# Fitting a minibinder to a phenylalanine tRNA ligase subunit

The surface we are looking at is an exposed strand edge, flanked by helices, with a largely hydrophobic patch beside it. It belongs to a phenylalanine–tRNA ligase beta subunit-like protein from Neoptera, and the sequence may represent a single domain.

Here is the target: MEDIPAVHIGNPKTLEFQIARTTLVPGLLKTLAANKKMPLPLKLFEISDIVYKDATAEVGARNQRNLVAVYYNKSPGFEIIHGLLDRVMQLLQIPLDKTEGYCIQAADNATFFPQRCANVMLRGSKIGTMGVLHPEVLGKFELTLPCSILEINIEPFV

And here is the starting binder, 64 residues long: MSEVELIYRLAKVVAEYFAGKDVELIFTSKDGSISVKGLFNDNRELEVRYRDSNGKEVERVIRV

The binder's first strand paired with the target's edge at K43, F45 and I47, while its helix covered target residues including F45, L84, L91 and I154. A script chose the swaps, making each variant from the best design so far, which we will call the parent. Every verdict on binding came from a predicted interface score, and the structures too were computed, not measured.

## 1. K to F at position 37

We begin on the binder's strand, where K37 lay against target L28, T31 and E46 and hydrogen-bonded to T31. With phenylalanine there, the variant came out about level in the prediction.

The ring touched target L28, T31 and L44, and binder L39 lost target N35. New hydrophobic contact may have offset the missing hydrogen bond. The parent stayed.

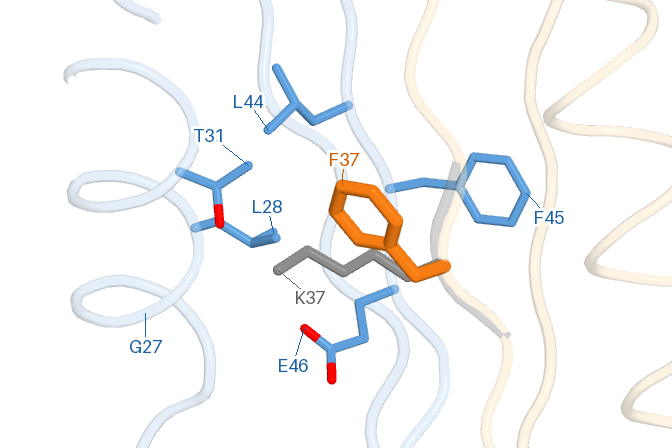
K to F at position 37 beside target L28, T31, L44 and E46, with the old side chain gray, the new one orange and target residues blue. Each close-up shows one of several predicted models, with close polar atoms joined by dashes; some don't hold up in repeat predictions, and the text doesn't count them.

## 2. K to F at position 37, L to F at position 39

The same swap was joined by one at binder L39, which had rested on target N35, M38 and L44. The calculation had no real preference, so the parent was kept.

F39 held those contacts and added target T31 and L42, while F37 touched only L28 and L44. The rings seem to have redistributed contact without improving the fit.

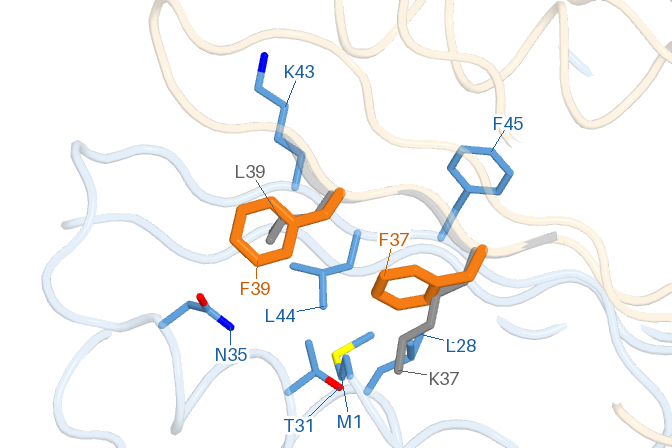
L to F at position 39 and K to F at position 37, near target L28, T31, N35 and L44.

## 3. F to I at position 18, K to P at position 37

Binder F18 had nestled among target K43, L44, F45, A69 and L84, and K37 had bonded to target T31. This pair was strongly disfavored by the calculation.

No reliable bound arrangement emerged. Proline may have distorted the pairing strand, or isoleucine may have filled the ring's pocket poorly; we cannot separate the two.

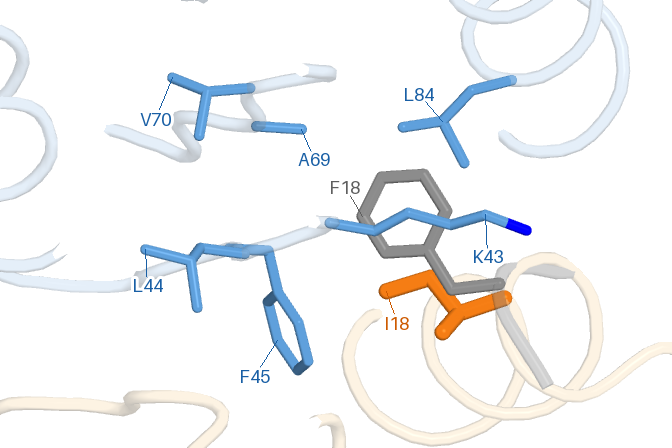
F to I at position 18, with target K43, L44, F45, A69 and L84.

## 4. V to M at position 14, F to D at position 40

Binder V14 had touched target F45, L67 and L84. F40 had leaned on target F45 and shared a backbone hydrogen bond with K43. The variant was far inferior by the score.

M14 kept valine's partners, but D40 made no lasting contact. The binder shifted, losing hydrogen bonds to target I80 and R65. Replacing a ring with a charge beside a hydrophobic patch was a plausible cause, though methionine's bulk could have contributed.

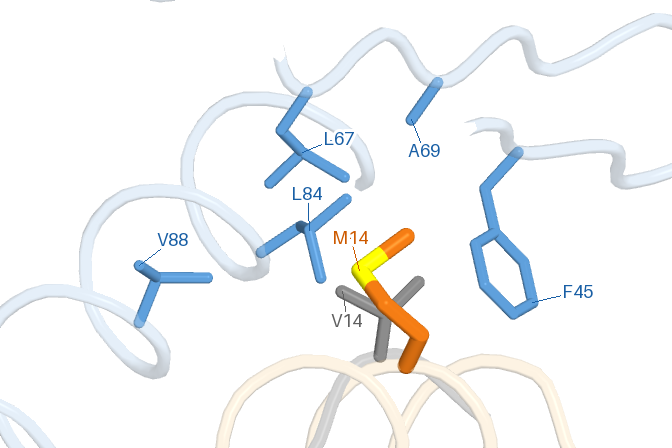
V to M at position 14, facing target F45, L67 and L84.

## 5. L to V at position 10, D to I at position 42

Binder L10 had contacted target I154, while D42, in a loop, only grazed target P39, L40 and P41. The prediction put this variant roughly even with the parent, which remained.

V10 met target I47 and L67 instead, and I42 settled against P39. Position 10 apparently had alternative hydrophobic partners within reach.

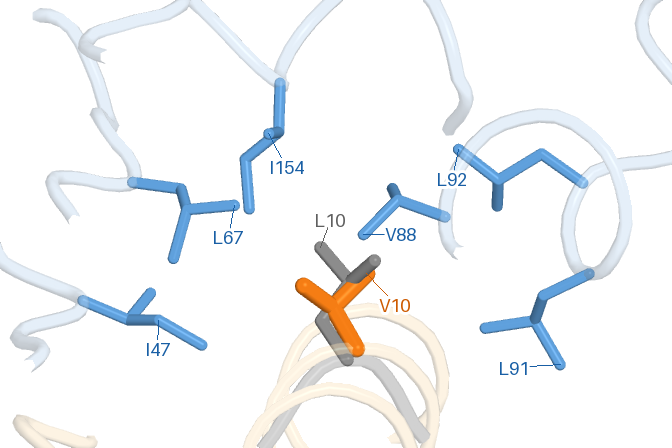
L to V at position 10, among target I47, L67 and I154.

## 6. I to T at position 7

On the binder's helix, I7 had sat against target I47. Threonine was neither superior nor inferior by the score, and was not retained.

It still touched I47 and added a hydrogen bond to target R65, but binder E3 now lay near the similarly charged target D49. The new bond may only have repaid the cost of taking polar groups out of water.

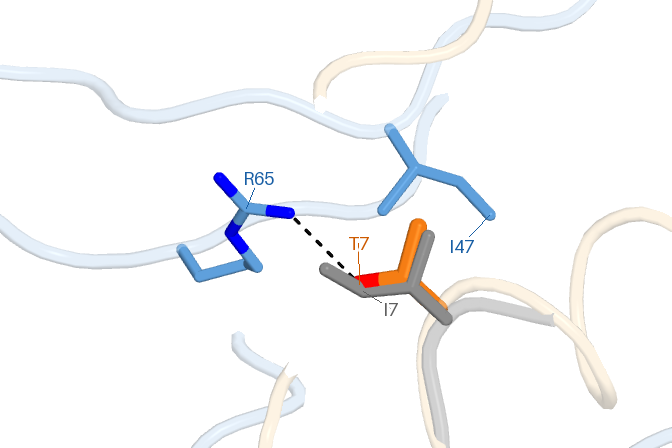
I to T at position 7, beside target I47 and R65.

## 7. A to L at position 15, N to A at position 41

Binder A15 had touched target F45, and N41 had touched target M38. Together, the swaps came out behind in the prediction.

Both new residues kept those partners, yet binder F18 lost target A69 and binder L39 lost M38. Perhaps the larger leucine crowded its neighbors, although neither swap was tested alone.

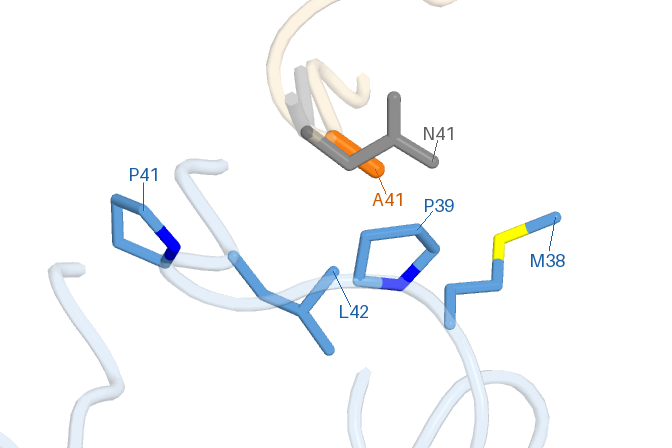
N to A at position 41, near target M38, P39, P41 and L42.

## 8. N to G at position 41

Here binder N41, in the loop after the first strand, gave up the side chain that had rested on target M38. The calculation strongly favored this variant, and it became the parent.

G41 merely brushed target M38, P41 and L42, and binder L39 lost target N35, so the contacts did not explain the gain. Glycine allows backbone angles that are difficult for other residues, and it may have let the loop turn with less strain.

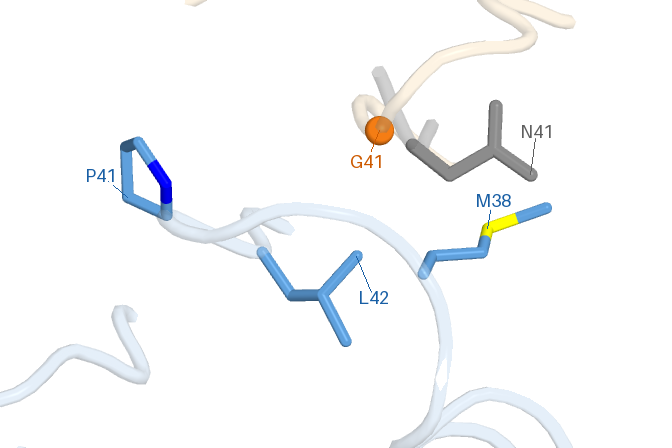
N to G at position 41 near target M38, P41 and L42, with the old binder superimposed on the new pose.

## 9. E to I at position 3, F to Y at position 18

Now consider both ends of the binder's helix. E3 had formed a salt bridge with target R65 and touched V158, while F18 occupied the pocket by target F45, A69 and L84. The variant came out ahead in the prediction, and both swaps joined G41 in the parent.

I3 lay against target R65 and V158. Y18 kept most of the ring's contacts, losing A69, and hydrogen-bonded to the target backbone at L44 and V70. Satisfying backbone groups in a pocket could have helped, as could a hydrophobic residue beside V158; the credit belonged to the pair.

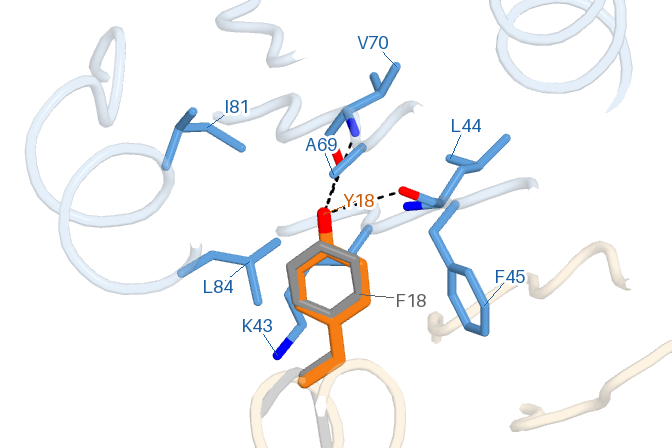
F to Y at position 18, surrounded by target L44, F45, V70 and L84.

## 10. I to T at position 7, K to F at position 37

In this parent, binder I7 touched target I47 and R65, and K37 still met target L28, T31 and E46. The combination proved inferior by the score.

T7 hydrogen-bonded to R65, while F37 exchanged E46 and the T31 bond for target L44. Each swap had been neutral in the starting design, so either their pairing or the changed background presumably mattered.

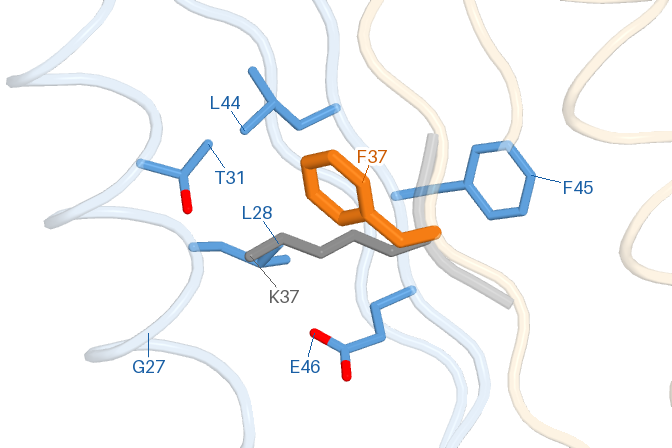
K to F at position 37, with target L28, T31, L44 and E46.

## 11. Y to F at position 18, N to H at position 43

Binder Y18 had bonded to the backbone of target L44 and V70, and N43 had scarcely reached target M38. The calculation rated the variant about equal, leaving the parent in place.

F18 lost those bonds and regained target A69, while H43 made contact with M38. Either the tyrosine hydroxyl mattered little, or histidine compensated for its removal.

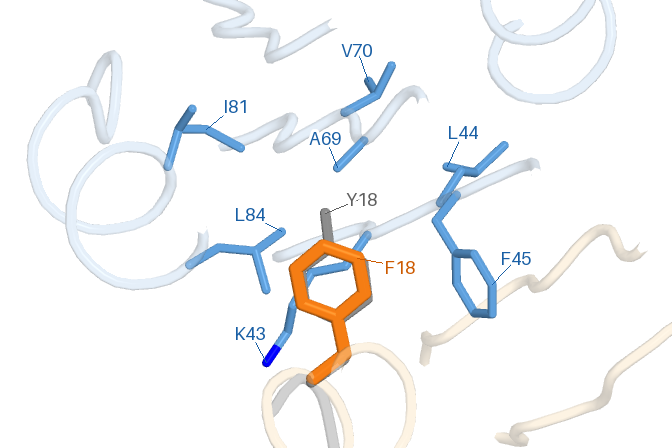
Y to F at position 18, among target L44, F45, A69 and V70.

## 12. G to N at position 32, L to F at position 46

Binder G32, in a loop, had hydrogen-bonded through its backbone to target R65. L46, on the binder's second strand, had touched target F45. This variant fell far behind in the prediction.

N32 preserved the bond, but F46 had no consistent target contact. The ring may not have fitted leucine's space, or the loop may have needed glycine's flexibility.

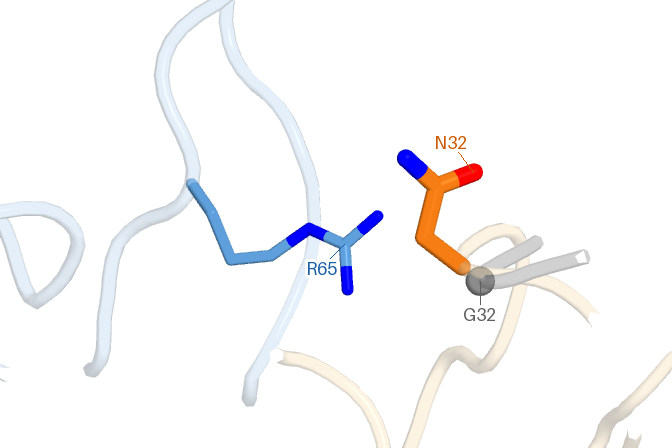
G to N at position 32, next to target R65.

## 13. F to Y at position 40

This swap added a hydroxyl to binder F40, which had pressed against target K43 and F45. It was heavily disfavored by the calculation.

Y40 kept its contact and backbone bond with K43 but lost F45. Binder A11 also lost F45, and binder G32 and I34 lost their bonds to target R65. The hydroxyl probably found neither room nor a partner, unlike the one at position 18.

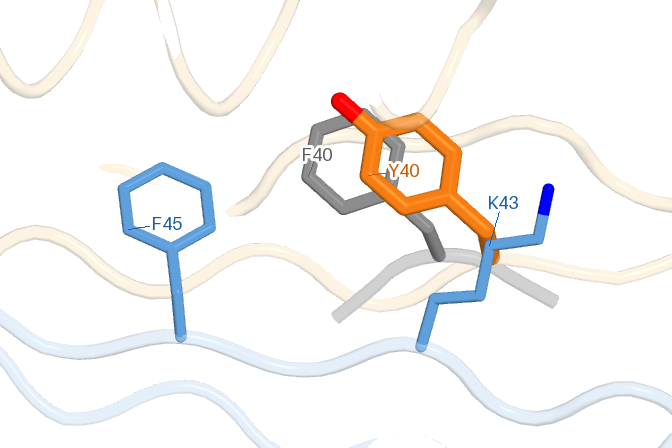
F to Y at position 40, beside target K43 and F45.

## 14. S to V at position 35

Early in the binder's first strand, S35 had lain against target S48. Valine made little difference by the score, and the parent stood.

V35 touched S48 too, suggesting that serine's hydroxyl was dispensable. Binder I3 lost target R65, and K37 lost target L28 and its bond to T31, without evident net cost.

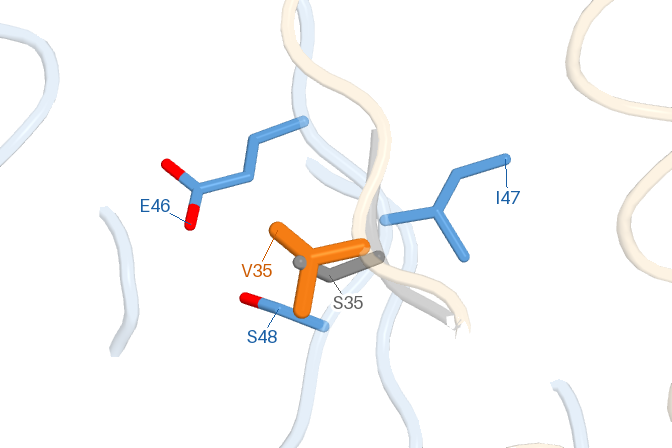
S to V at position 35, along target E46, I47 and S48.

## 15. K to F at position 37

This time binder K37, with its contacts to target L28, T31 and E46, was swapped alone in the current parent. The calculation disfavored the change.

F37 again met target L28, T31 and L44, and binder I3 lost target R65. Lysine may have suited the acidic E46 nearby, but the same exchange was neutral in variant 1. The contacts did not explain why the background mattered.

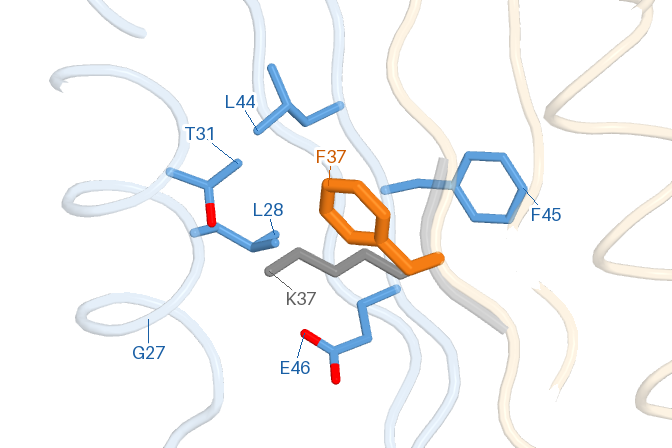
K to F at position 37, facing target L28, T31, L44 and E46.

## 16. I to T at position 7

Binder I7, which touched target I47 and R65, was likewise swapped alone. Variant and parent were nearly tied in the prediction, and the parent was kept.

T7 held I47 and bonded to R65, while binder I3 gained target I154. This position apparently accepted either chemistry, which pointed to F37 as the likelier liability in variant 10.

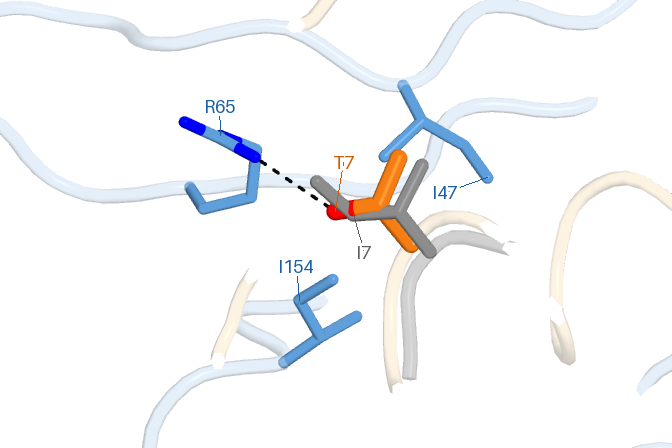
I to T at position 7, near target I47, R65 and I154.

## What this surface asks of a binder

The best design was variant 9, carrying E to I at position 3, F to Y at position 18 and N to G at position 41. It came out far ahead of the start, with a confidently predicted interface.

Here is its sequence: MSIVELIYRLAKVVAEYYAGKDVELIFTSKDGSISVKGLFGDNRELEVRYRDSNGKEVERVIRV

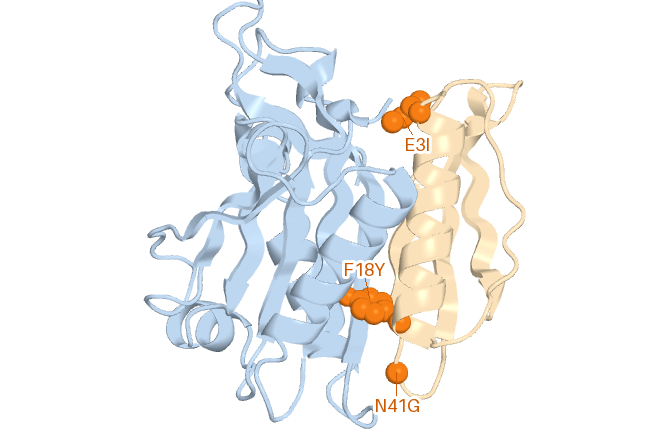
The whole final complex, with the target pale blue, the binder pale orange and side chains that differ from the start as orange spheres.

So what should we take away? The predictions favored a binder strand paired to the target's edge through V36, G38 and F40, beside a helix presenting L6, L10, V13, V14 and Y17 to the hydrophobic patch. Target F45 was central, surrounded by binder A11, V14, Y18, V36, F40 and L46.

The clearest preferences in the binder were glycine at position 41 and phenylalanine at 40. The predictions also supported an aromatic ring at 18, isoleucine at 3 when introduced with Y18, and lysine at 37 in the improved design. Positions 7 and 35 tolerated both the polar and the nonpolar residues tried.

For predicted binding, avoid even an added hydroxyl at position 40. Be wary, too, of the pairings I18 with P37, M14 with D40, L15 with A41, and N32 with F46, where blame could not be assigned to one member. On this surface, an extra contact or hydrogen bond was not enough by itself to put a design ahead in the prediction.